# Computed mutational analysis of a helical minibinder against Ribonuclease M5

An exposed phenylalanine on a strand dominated the target site. It offered a broad, greasy, aromatic surface, bordered by strand residues whose backbone could still form hydrogen bonds and by helices carrying both positive and negative charges. The target was Ribonuclease M5 from the Terrabacteria group, and the binder was a 65-residue minibinder. No binding measurement informed this account; structures and outcomes alike were computed.

Target sequence: MRQKVFVVEGRNDFSRLKQLYPDIFILTTNGSAILDSTLDALVELDKTHDIILFLDPDYAGERIRKILSQKLTHVFHAFIEQDKAFSKNRKKIGVEHAKKEDIEFALKNIKMSYENTQSDIDMHFLYEEKLIGQKDSKNLRAYLSKELHLGHVNGKTLLDRLHQFNICKKQVVEVLKCNIKQKNDMDKIS

Starting binder sequence: NIIIKIIKEKIEIIQKMLEYVSEQEKKYKELGDKEKEEEYKIAKKVAKIIWKELVKLLRKVVELQ

Co-folded model of the target and the binder:
């Protein structure tokens, strides 16, 4: 079984995860002086370790995730929802602010990146399912991303993320079917 | 494996050291103390070398398992 290394953005994330899981091995990308050296170290460790990316659910975290996914082979993704990662005063976002149960959920639902996928999804399908091109599409994308553990996506990145995780039309339809049923049940009660 | 655990712990210690020296470099840059800034910049460079060699050691030791 391969060794594991967790990648977080900063020392507060490091401290939080070490508090919960004292025995895990963690590298950070924070501190500007380390980012390139962290990349070099991860390229080295990729030869013997599974690399688990547990980055902040923001633009910087997603950019780092993209860079590392392109350069590394044994990459796995843990995602935490933005709503679960805000500080108490909601001025900061980061894994360090998440509750233990939300961190455990993210680590239970780790996704593997695929370089070549068998996903049958295209832009036409996304339009047909109202995941793009409509006023409510943003809310529907957020629902889909939460249920399929896709992390933070927008209209441009949704297609790429579905292919990255080898998600097919059938999976999307099933998830969206549950949302429609749940919404209809609530309307009947009210 | 205890040897792998020890190497991982040392990598994490040097990582904290790198964070510290990086913070000190930034601090003295903002204060305009070029002599102290340069001292921490050199310390950062040395710590990066040590950290990188520990990572290579970890990879090699894991491969022997």
């Amino acid at each position: 079984m391969r060794q594991k290394v967790f990648v977080v953005e900063g020392r507060n994330d490091f401290s939080r995860l070490k508090q919960l899981y004292p025995d895990i091995f963690i590298l950070t990308t924070n501190g500007s002086a380390i980012l390139d050296s962290t990349l070099d170290a991860l390229v080295e460790l990729d030869k013997t370790h599974d690399i688990i990316l547990f980055l902040d659910p923001d633009y910087a975290g997603e950019r780092i995730r993209k860079i590392l996914s392109q350069k590394l082979t044994h990459v796995f993704h843990a995602f935490i929802e933005q709503d679960k990662a805000f500080s108490k005063n909601r001025k900061k976002i980061g894994v360090e602010h998440a509750k233990k149960e939300d961190i455990e959920f993210a680590l239970k639902n780790i996704k593997m990146s695929y370089e070549n996928t068998q996903s049958d999804i295209d832009m036409h399908f996304l339009y047909e399912e109202k995941l793009i091109g409509q006023k409510d599409s943003k809310n529907l994308r957020a629902y889909l991303s939460k249920e399929l553990h896709l992390g933070h996506v927008n209209g441009k990145t949704l297609l790429d993320r579905l292919h990255q995780f080898n998600i097919c039309k059938k999976q999307v339809v099933e998830v969206l079917k549950c949302n429609i049923k749940q919404k209809n049940d609530m309307d009947k009660i009210s | 494996n205890i040897i792998i655990k020890i190497i991982k712990e040392k990598i994490e210690i040097i990582q904290k050291m790198l964070e510290y020296v990086s913070e000190q470099e930034k601090k003295y840059k903002e204060l305009g103390d070029k002599e102290k800034e340069e001292e921490y910049k050199i310390a950062k460079k040395v710590a990066k070398i040590i950290w990188k060699e520990l990572v290579k050691l970890l990879r090699k030791v894991v491969e022997l398992q």

The phenylalanine was target Phe25, followed on its strand by Ile26, Leu27 and Thr28. Two binder helices covered the site. On helix 1, Lys8, Ile11 and Glu12 lay against Phe25, while Gln15 bonded to the backbone of Ile26 and Thr28. On helix 2, Trp51, Val55 and Leu58 filled a largely nonpolar surface that included Leu27, Ala41 and Leu45, and Arg59 paired with Glu44. This starting design was the first incumbent.

## 1. Leu18His, Ser22Tyr, Val55Ala and Arg59Leu

Seemingly, the Leu18His, Ser22Tyr, Val55Ala and Arg59Leu variant's predicted affinity for the target was far lower than that of the incumbent, which was kept. Binder Val55 had rested on target Ala41, Glu44 and Leu45, and Arg59 had formed a salt bridge with Glu44. Leu18 and Ser22 had made no steady contact. The model no longer settled on a reliable placement, so new contacts could not be read. Losing nonpolar bulk at 55 and positive charge at 59 may have contributed, but the four mutations were not separated.

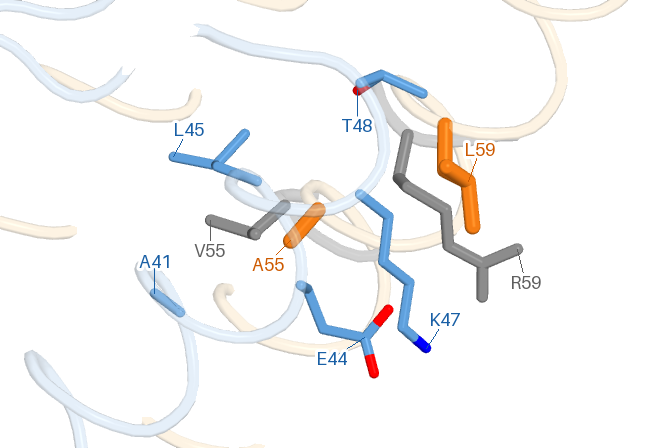
Close-up of Arg59Leu and Val55Ala near target Ala41, Glu44, Leu45, Lys47 and Thr48, with old side chains gray, new ones orange and target residues blue. Throughout, dashed lines are the polar contacts of just the one model drawn; the text goes by what most predictions agree on, which may be fewer bonds.

## 2. Glu12Met, Lys16Tyr and Lys48Phe

For the binder in complex with the target, the Glu12Met, Lys16Tyr and Lys48Phe variant was predicted to be an affinity-neutral change, and the incumbent stayed. Met12 kept contact with target Phe14 and Phe25 and touched Ile26, but gave up Glu12's salt bridge with Lys18 and its bond to the Ile26 backbone. Tyr16 moved from Phe14 to Arg11, and Phe48 gained contact with Ser37. Added nonpolar contact may have offset the lost polar bonds.

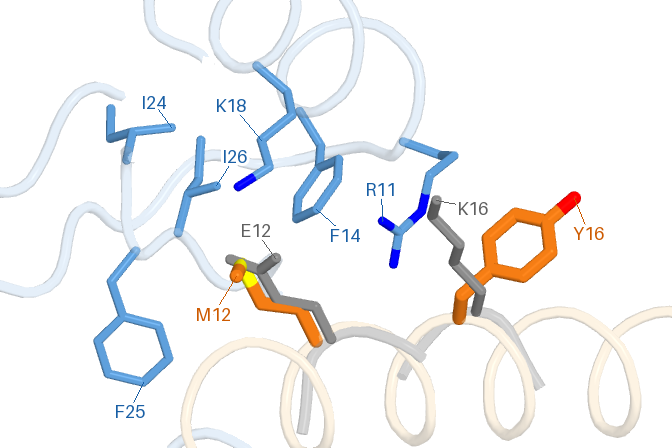
Close-up of Glu12Met and Lys16Tyr near target Arg11, Phe14, Lys18, Ile24, Phe25 and Ile26.

## 3. Lys8Arg, Ile11Thr, Gln15His and Val62Gln

Assuming the binder acquired Lys8Arg, Ile11Thr, Gln15His and Val62Gln, the complex with the target was predicted to be much less stable, so the incumbent stood. Arg8 retained the hydrogen bond to target Gln3 and the contact with Phe25, which Thr11 also still touched. His15 lost the bond to the Ile26 backbone, and Gln62 lost contact with Thr48. The whole binder shifted, and Trp51 came away from Leu27 and Ser37. Polar replacements for Ile11 and Val62 may have suited their nonpolar surroundings poorly, though no single mutation could be blamed.

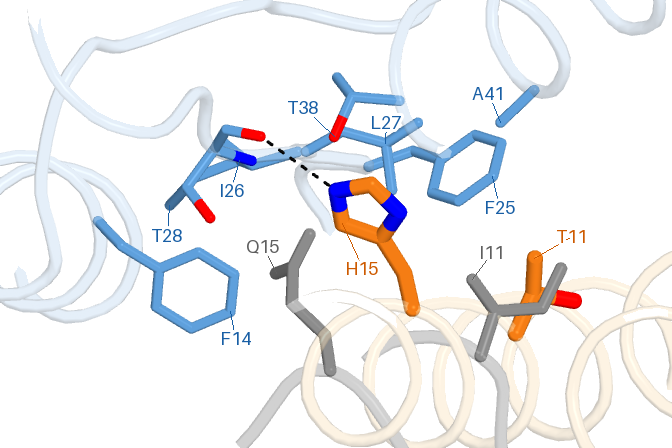
Close-up of Gln15His and Ile11Thr near target Phe14, Phe25, Ile26, Leu27, Thr28, Thr38 and Ala41.

## 4. Glu12Tyr

Under Glu12Tyr, the interface with the target was predicted to become much weaker, and the incumbent was retained. Glu12 had lain against target Phe14 and Phe25, paired with Lys18 and bonded to the Ile26 backbone. With Tyr12 the modelled placement was unreliable, leaving no trustworthy new contacts. Because this mutation was tested alone, the loss belonged to it. Tyrosine's larger ring may have been too bulky here; losing the negative charge was a weaker explanation, since uncharged Met12 had been tolerated in company.

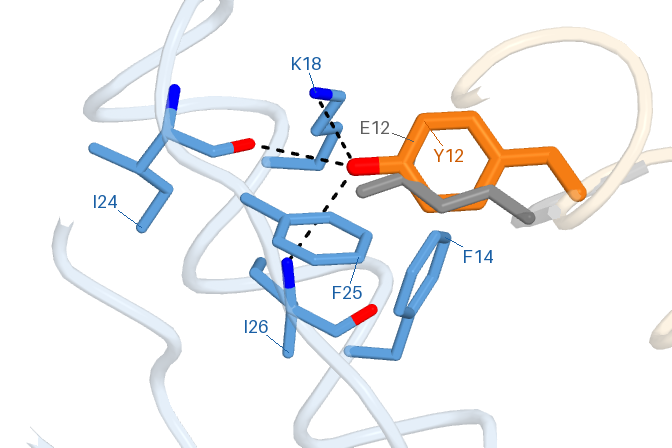
Close-up of Glu12Tyr near target Phe14, Lys18, Ile24, Phe25 and Ile26.

## 5. Ile11Lys, Trp51Leu, Arg59Lys and Val62Lys

Predicted binding affinity following Ile11Lys, Trp51Leu, Arg59Lys and Val62Lys turned out far lower, and the incumbent was unchanged. Ile11 had covered target Phe25; Trp51 had spanned Leu27, Ser37, Thr38 and Ala41; Val62 had touched Gln3 and Thr48. Arg59 had paired with Glu44. No dependable placement emerged for the variant. Charged lysines in place of nonpolar Ile11 and Val62, and the loss of an aromatic ring at 51, were plausible but unseparated causes.

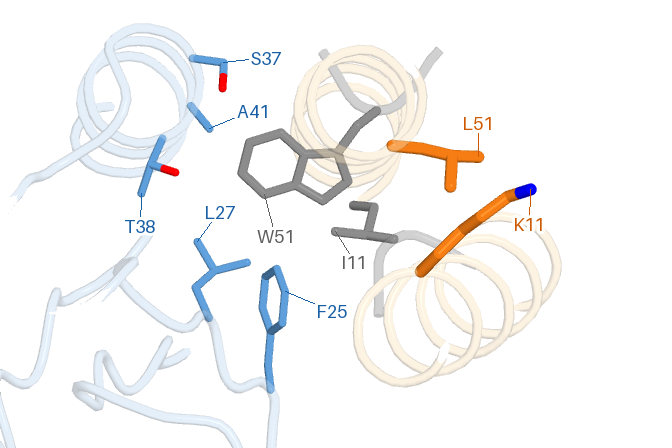
Close-up of Trp51Leu and Ile11Lys near target Phe25, Leu27, Ser37, Thr38 and Ala41.

## 6. Glu19Asp, Glu23Thr, Leu58Ile and Arg59Glu

Seemingly, the Glu19Asp, Glu23Thr, Leu58Ile and Arg59Glu variant's predicted affinity for the target was far lower than that of the incumbent, which remained in place. Glu19 had bonded to target Thr28, Glu23 had paired with Arg11, and Leu58 had sat among Phe25, Leu45 and His49. The new placement was again unreliable. Glu59 would have set a negative charge near target Glu44 in place of Arg59's attraction, a likely handicap, although three other mutations accompanied it.

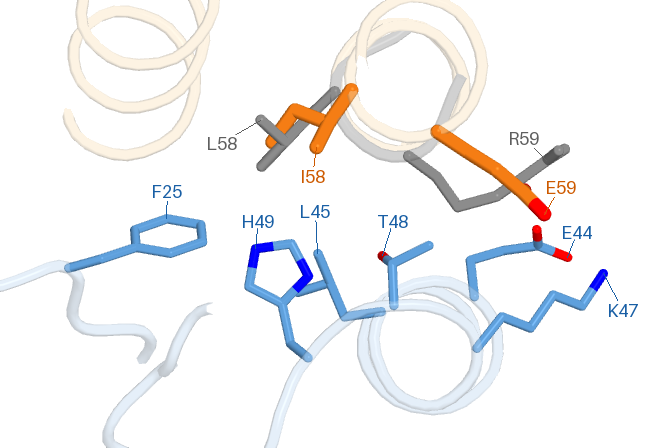
Close-up of Arg59Glu and Leu58Ile near target Phe25, Glu44, Leu45, Lys47, Thr48 and His49.

## 7. Lys16His

For the binder in complex with the target, Lys16His was predicted to be an affinity-enhancing change, and it was carried forward in a new incumbent. Lys16 had rested on target Phe14; His16 lay against Arg11 instead. Nearby, Glu19 took over the salt bridge with Arg11 from Glu23 and touched Asn30, while Gln15 lost its bond to the Ile26 backbone. Reducing positive charge beside Arg11 may have helped. Tyr16 had brought the same rearrangement without a gain, but with two other mutations.

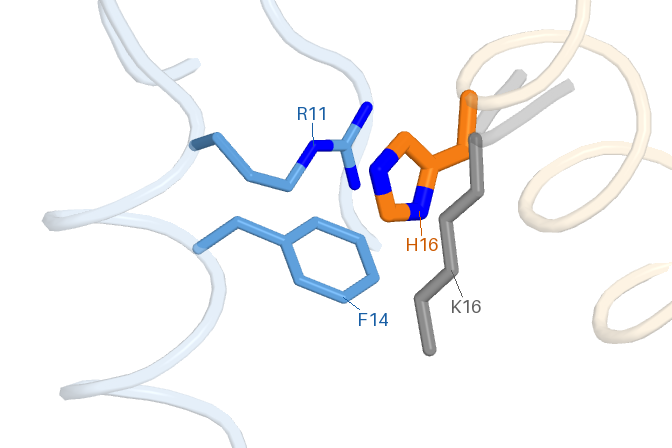
Close-up of Lys16His near target Arg11 and Phe14.

## 8. Gln15Asn

Assuming the binder acquired Gln15Asn, the complex with the target was predicted to be much less stable, so the Lys16His design stayed the incumbent. Asn15 still touched target Leu27 and bonded to the Thr28 backbone, and it even added a hydrogen bond to Thr28 itself. His16 moved from Arg11 back to Phe14. The single mutation was responsible, but these contacts did not explain so large a loss.

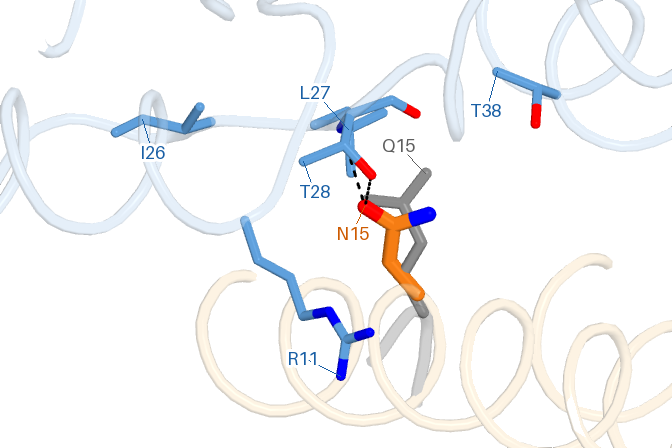
Close-up of Gln15Asn near target Arg11, Ile26, Leu27, Thr28 and Thr38.

## 9. Glu23Asn, Val46Lys and Trp51Phe

Under Glu23Asn, Val46Lys and Trp51Phe, the interface with the target was predicted to become stronger, and all three mutations joined His16 in the new incumbent. Phe51 kept contact with target Ser37 and Ala41 but gave up Leu27 and Thr38; Gln15 then bonded to Thr38. Asn23 brushed Asn30, and residue 46 had no steady target contact before or after. The smaller aromatic ring may have left room for Gln15's new bond, but the gain could not be assigned to one mutation.

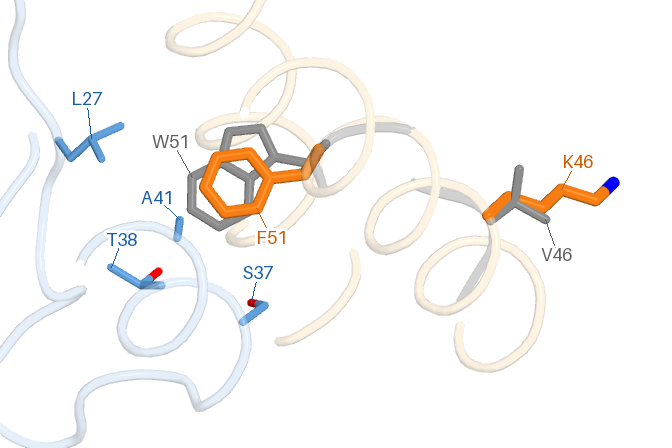
Close-up of Trp51Phe and Val46Lys near target Leu27, Ser37, Thr38 and Ala41.

## 10. Asn23Gly

Predicted binding affinity following Asn23Gly turned out essentially unchanged, and the incumbent kept Asn23. That side chain had only grazed target Asn30, and Gly23 made no steady contact at all. Removing so slight an interaction plausibly cost little.

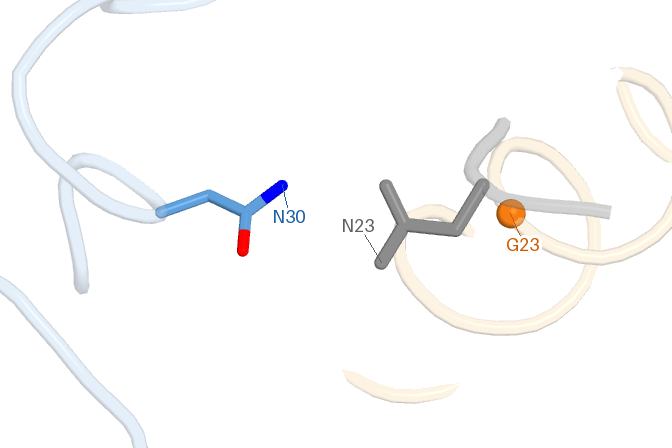
Close-up of Asn23Gly near target Asn30.

## 11. Lys8Glu, Glu12His and Gln15Ala

Seemingly, the Lys8Glu, Glu12His and Gln15Ala variant's predicted affinity for the target was about the same as that of the incumbent, which was not replaced. Glu8 stayed on target Phe25 but lost the bond to Gln3. His12 kept Phe14, Phe25 and the Ile26 backbone while losing the salt bridge with Lys18, which binder Glu9 took up. Ala15 gave up Gln15's contacts with Arg11, Leu27, Thr28 and Thr38. The new Glu9–Lys18 attraction may have repaid part of the loss.

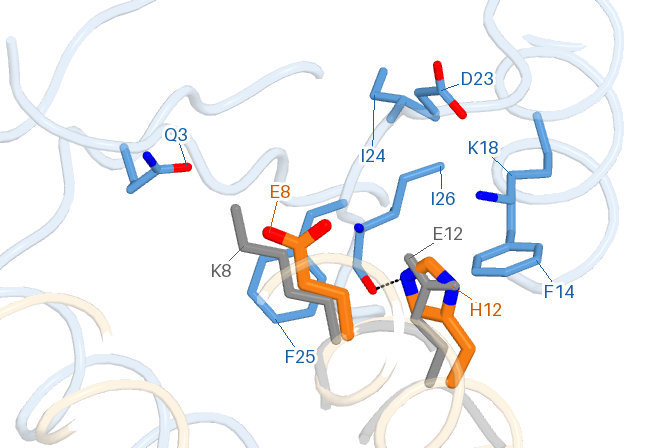
Close-up of Glu12His and Lys8Glu near target Gln3, Phe14, Lys18, Asp23, Ile24, Phe25 and Ile26.

## 12. Ile11Val, Ile13Lys, Glu19Asn and Lys48Ala

For the binder in complex with the target, the Ile11Val, Ile13Lys, Glu19Asn and Lys48Ala variant was predicted to be an affinity-enhancing change; all four mutations entered the new incumbent. Val11 stayed on target Phe25. Asn19 kept Thr28 and Asn30 but dropped the salt bridge with Arg11. Leu18 and Ser22 now reached Leu35, and Asn23 bonded to Asn30. Residue 13 made no steady contact, and residue 48 only grazed Ser37. The added contacts from helix 1 may have mattered, but no mutation was isolated.

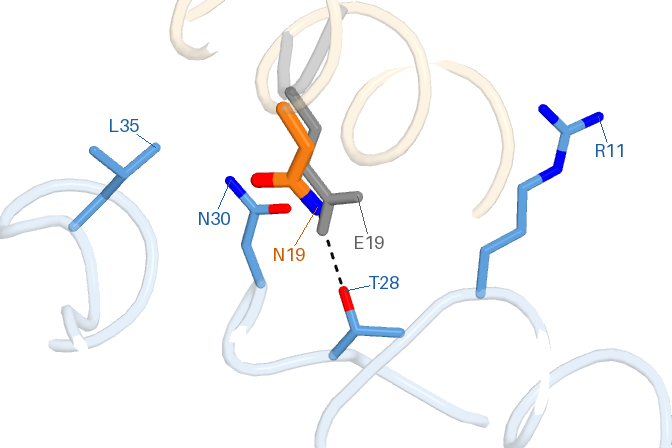
Close-up of Glu19Asn near target Arg11, Thr28, Asn30 and Leu35.

## 13. Leu18Val

Assuming the binder acquired Leu18Val, the complex with the target was predicted to be about as stable as before, and the incumbent retained Leu18. Leu18 had rested on target Leu35, whereas the shorter Val18 only skimmed Leu35 and Ser37. Both side chains were nonpolar, which may be why the swap was tolerated.

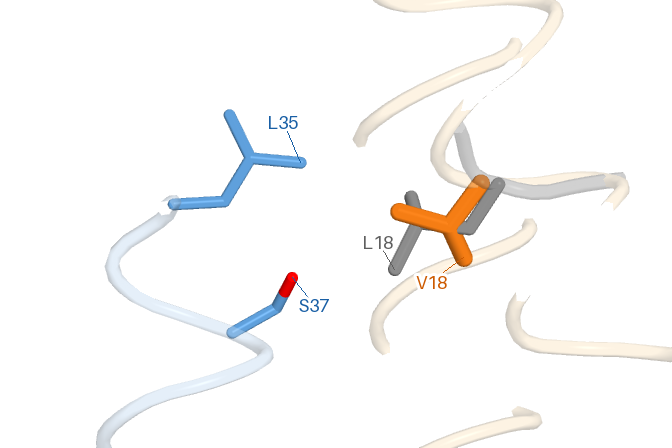
Close-up of Leu18Val near target Leu35 and Ser37.

## 14. Lys8Tyr, Glu12Lys, Lys44Tyr and Ala48Ile

Under Lys8Tyr, Glu12Lys, Lys44Tyr and Ala48Ile, the interface with the target was predicted to become much weaker, leaving the incumbent in place. Tyr8 exchanged its bond to target Gln3 for one to His49. Lys12 kept only Phe14, losing Phe25, Lys18 and the Ile26 backbone. Tyr44 bonded to Ser37 and Ile48 touched it, yet Phe51 lost Leu27 and Leu58 lost His49. Placing a positive charge at 12, near target Lys18, was probably unfavorable, though the mutations were tested together.

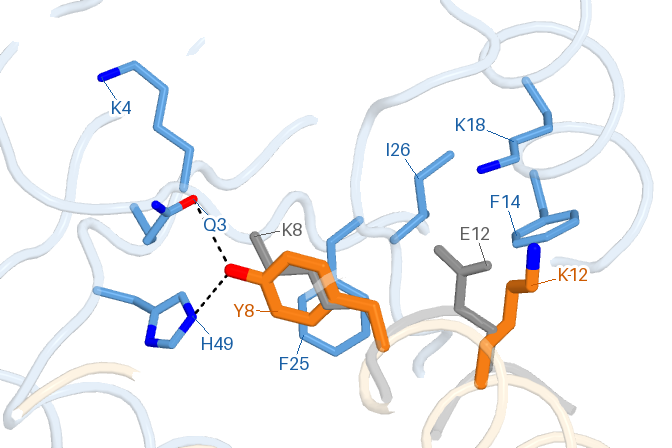
Close-up of Glu12Lys and Lys8Tyr near target Gln3, Lys4, Phe14, Lys18, Phe25, Ile26 and His49.

## 15. Ser22His

Predicted binding affinity following Ser22His turned out about the same, and the incumbent kept Ser22. Both Ser22 and His22 lay against target Leu35, with no other contact change. The larger ring apparently brought no useful new interaction.

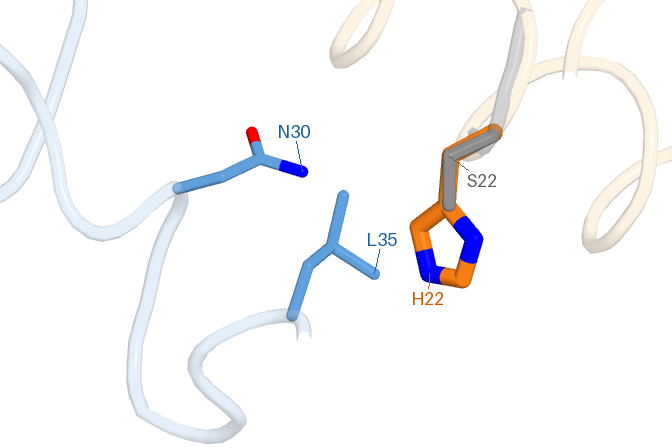
Close-up of Ser22His near target Asn30 and Leu35.

## 16. Leu58Tyr

Seemingly, the Leu58Tyr variant's predicted affinity for the target was lower than that of the incumbent, which was retained. Tyr58 still touched target Phe25, Leu45 and His49, as Leu58 had. Around it, however, Lys8 switched from Gln3 to the Asp23 backbone and Val62 left Thr48. Tyrosine's extra bulk may have disturbed these neighbors.

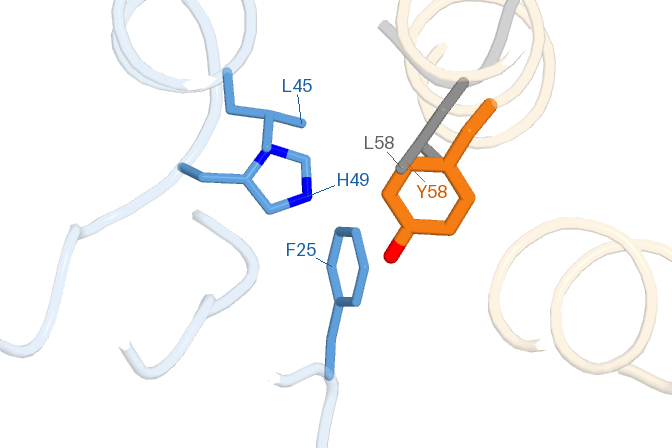
Close-up of Leu58Tyr near target Phe25, Leu45 and His49.

## 17. Glu12Pro, Leu18Ile and Lys56His

For the binder in complex with the target, the Glu12Pro, Leu18Ile and Lys56His variant was predicted to be a strongly affinity-reducing change, and the incumbent stood. Pro12 still touched target Phe14 and Phe25 but lost Lys18 and the Ile26 backbone. Ile18 merely skimmed Leu35 and Ser37, His56 bonded to Glu44, and Phe51 lost Leu27. Proline commonly disrupts helices, making it a plausible culprit within helix 1, though not an isolated one.

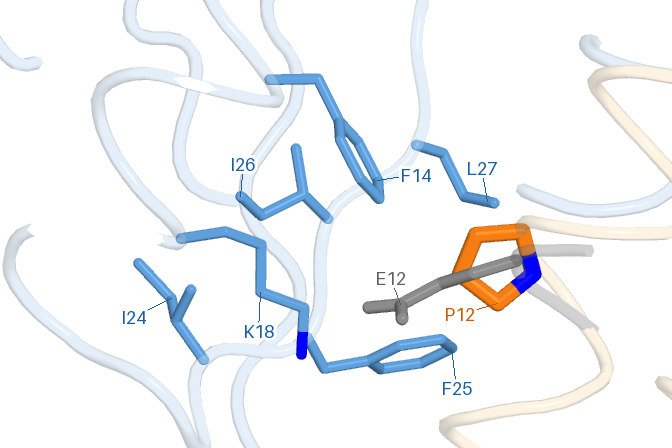
Close-up of Glu12Pro near target Phe14, Lys18, Ile24, Phe25, Ile26 and Leu27.

## 18. Lys5Arg, Gln15Trp, Phe51Val and Arg59Tyr

Assuming the binder acquired Lys5Arg, Gln15Trp, Phe51Val and Arg59Tyr, the complex with the target was predicted to be much less stable, and the incumbent was not displaced. Arg5 preserved the salt bridge with target Asp23. Trp15 spread over Leu27, Thr38, Ala41 and Leu42, while Val51 barely reached Ala41. Tyr59 lost the salt bridge with Glu44, and Val55 and Leu58 each lost a contact. Trp15's bulk may have crowded helix 2, but the mutations were not separated.

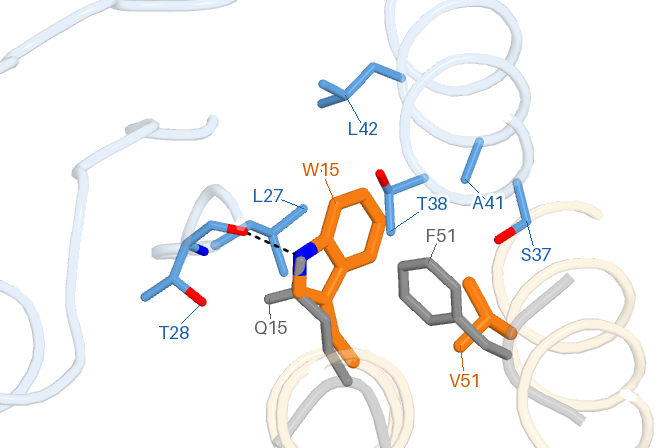
Close-up of Gln15Trp and Phe51Val near target Leu27, Thr28, Ser37, Thr38, Ala41 and Leu42.

## Overall best design

The variant from section 12 remained the overall best. It combined Ile11Val, Ile13Lys, Lys16His, Glu19Asn, Glu23Asn, Val46Lys, Lys48Ala and Trp51Phe, and its predicted affinity was far higher than that of the starting design.

Final binder sequence: NIIIKIIKEKVEKIQHMLNYVSNQEKKYKELGDKEKEEEYKIAKKKAAIIFKELVKLLRKVVELQ

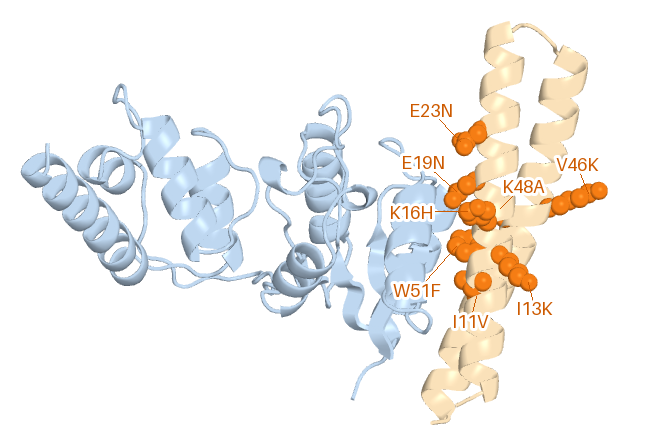
The whole final complex, with the target pale blue, the binder pale orange and the side chains that differ from the start shown as orange spheres.

## What this target wants from a binder

The predictions favored a nonpolar seam along both helices. Position 11 suited a branched aliphatic side chain against target Phe25: valine appeared in an improved variant, while threonine and lysine appeared only in much weaker ones. Position 51 favored phenylalanine near Leu27, Ser37 and Ala41; leucine and valine coincided with large losses. At 58, leucine was preferred to tyrosine, a comparison made in isolation. Valine at 55 and 62 was also worth keeping, though its replacements were tested only in groups.

Polar positions needed more specific choices. Glutamate at 12 combined contact with Phe14 and Phe25, a salt bridge with Lys18 and a bond to the Ile26 backbone. Tyrosine there was clearly unfavorable, and lysine and proline were suspect; methionine and histidine were tolerated within neutral groups. Glutamine at 15 was favored over asparagine, yet alanine was tolerated in company, so its hydrogen bonds alone did not explain its value. Histidine at 16, beside Arg11, was the one improvement traced to a single mutation. Arginine at 59 matched Glu44, and every variant replacing it fared much worse, always with other mutations present.

The end of helix 1 was more forgiving: valine at 18, histidine at 22 and glycine at 23 each left predicted affinity about the same. Overall, the predictions favored preserving the nonpolar seam and the charge pairing with Lys18 and Glu44, while avoiding extra bulk at 12 and 58, positive charge near Lys18 and proline within the helices.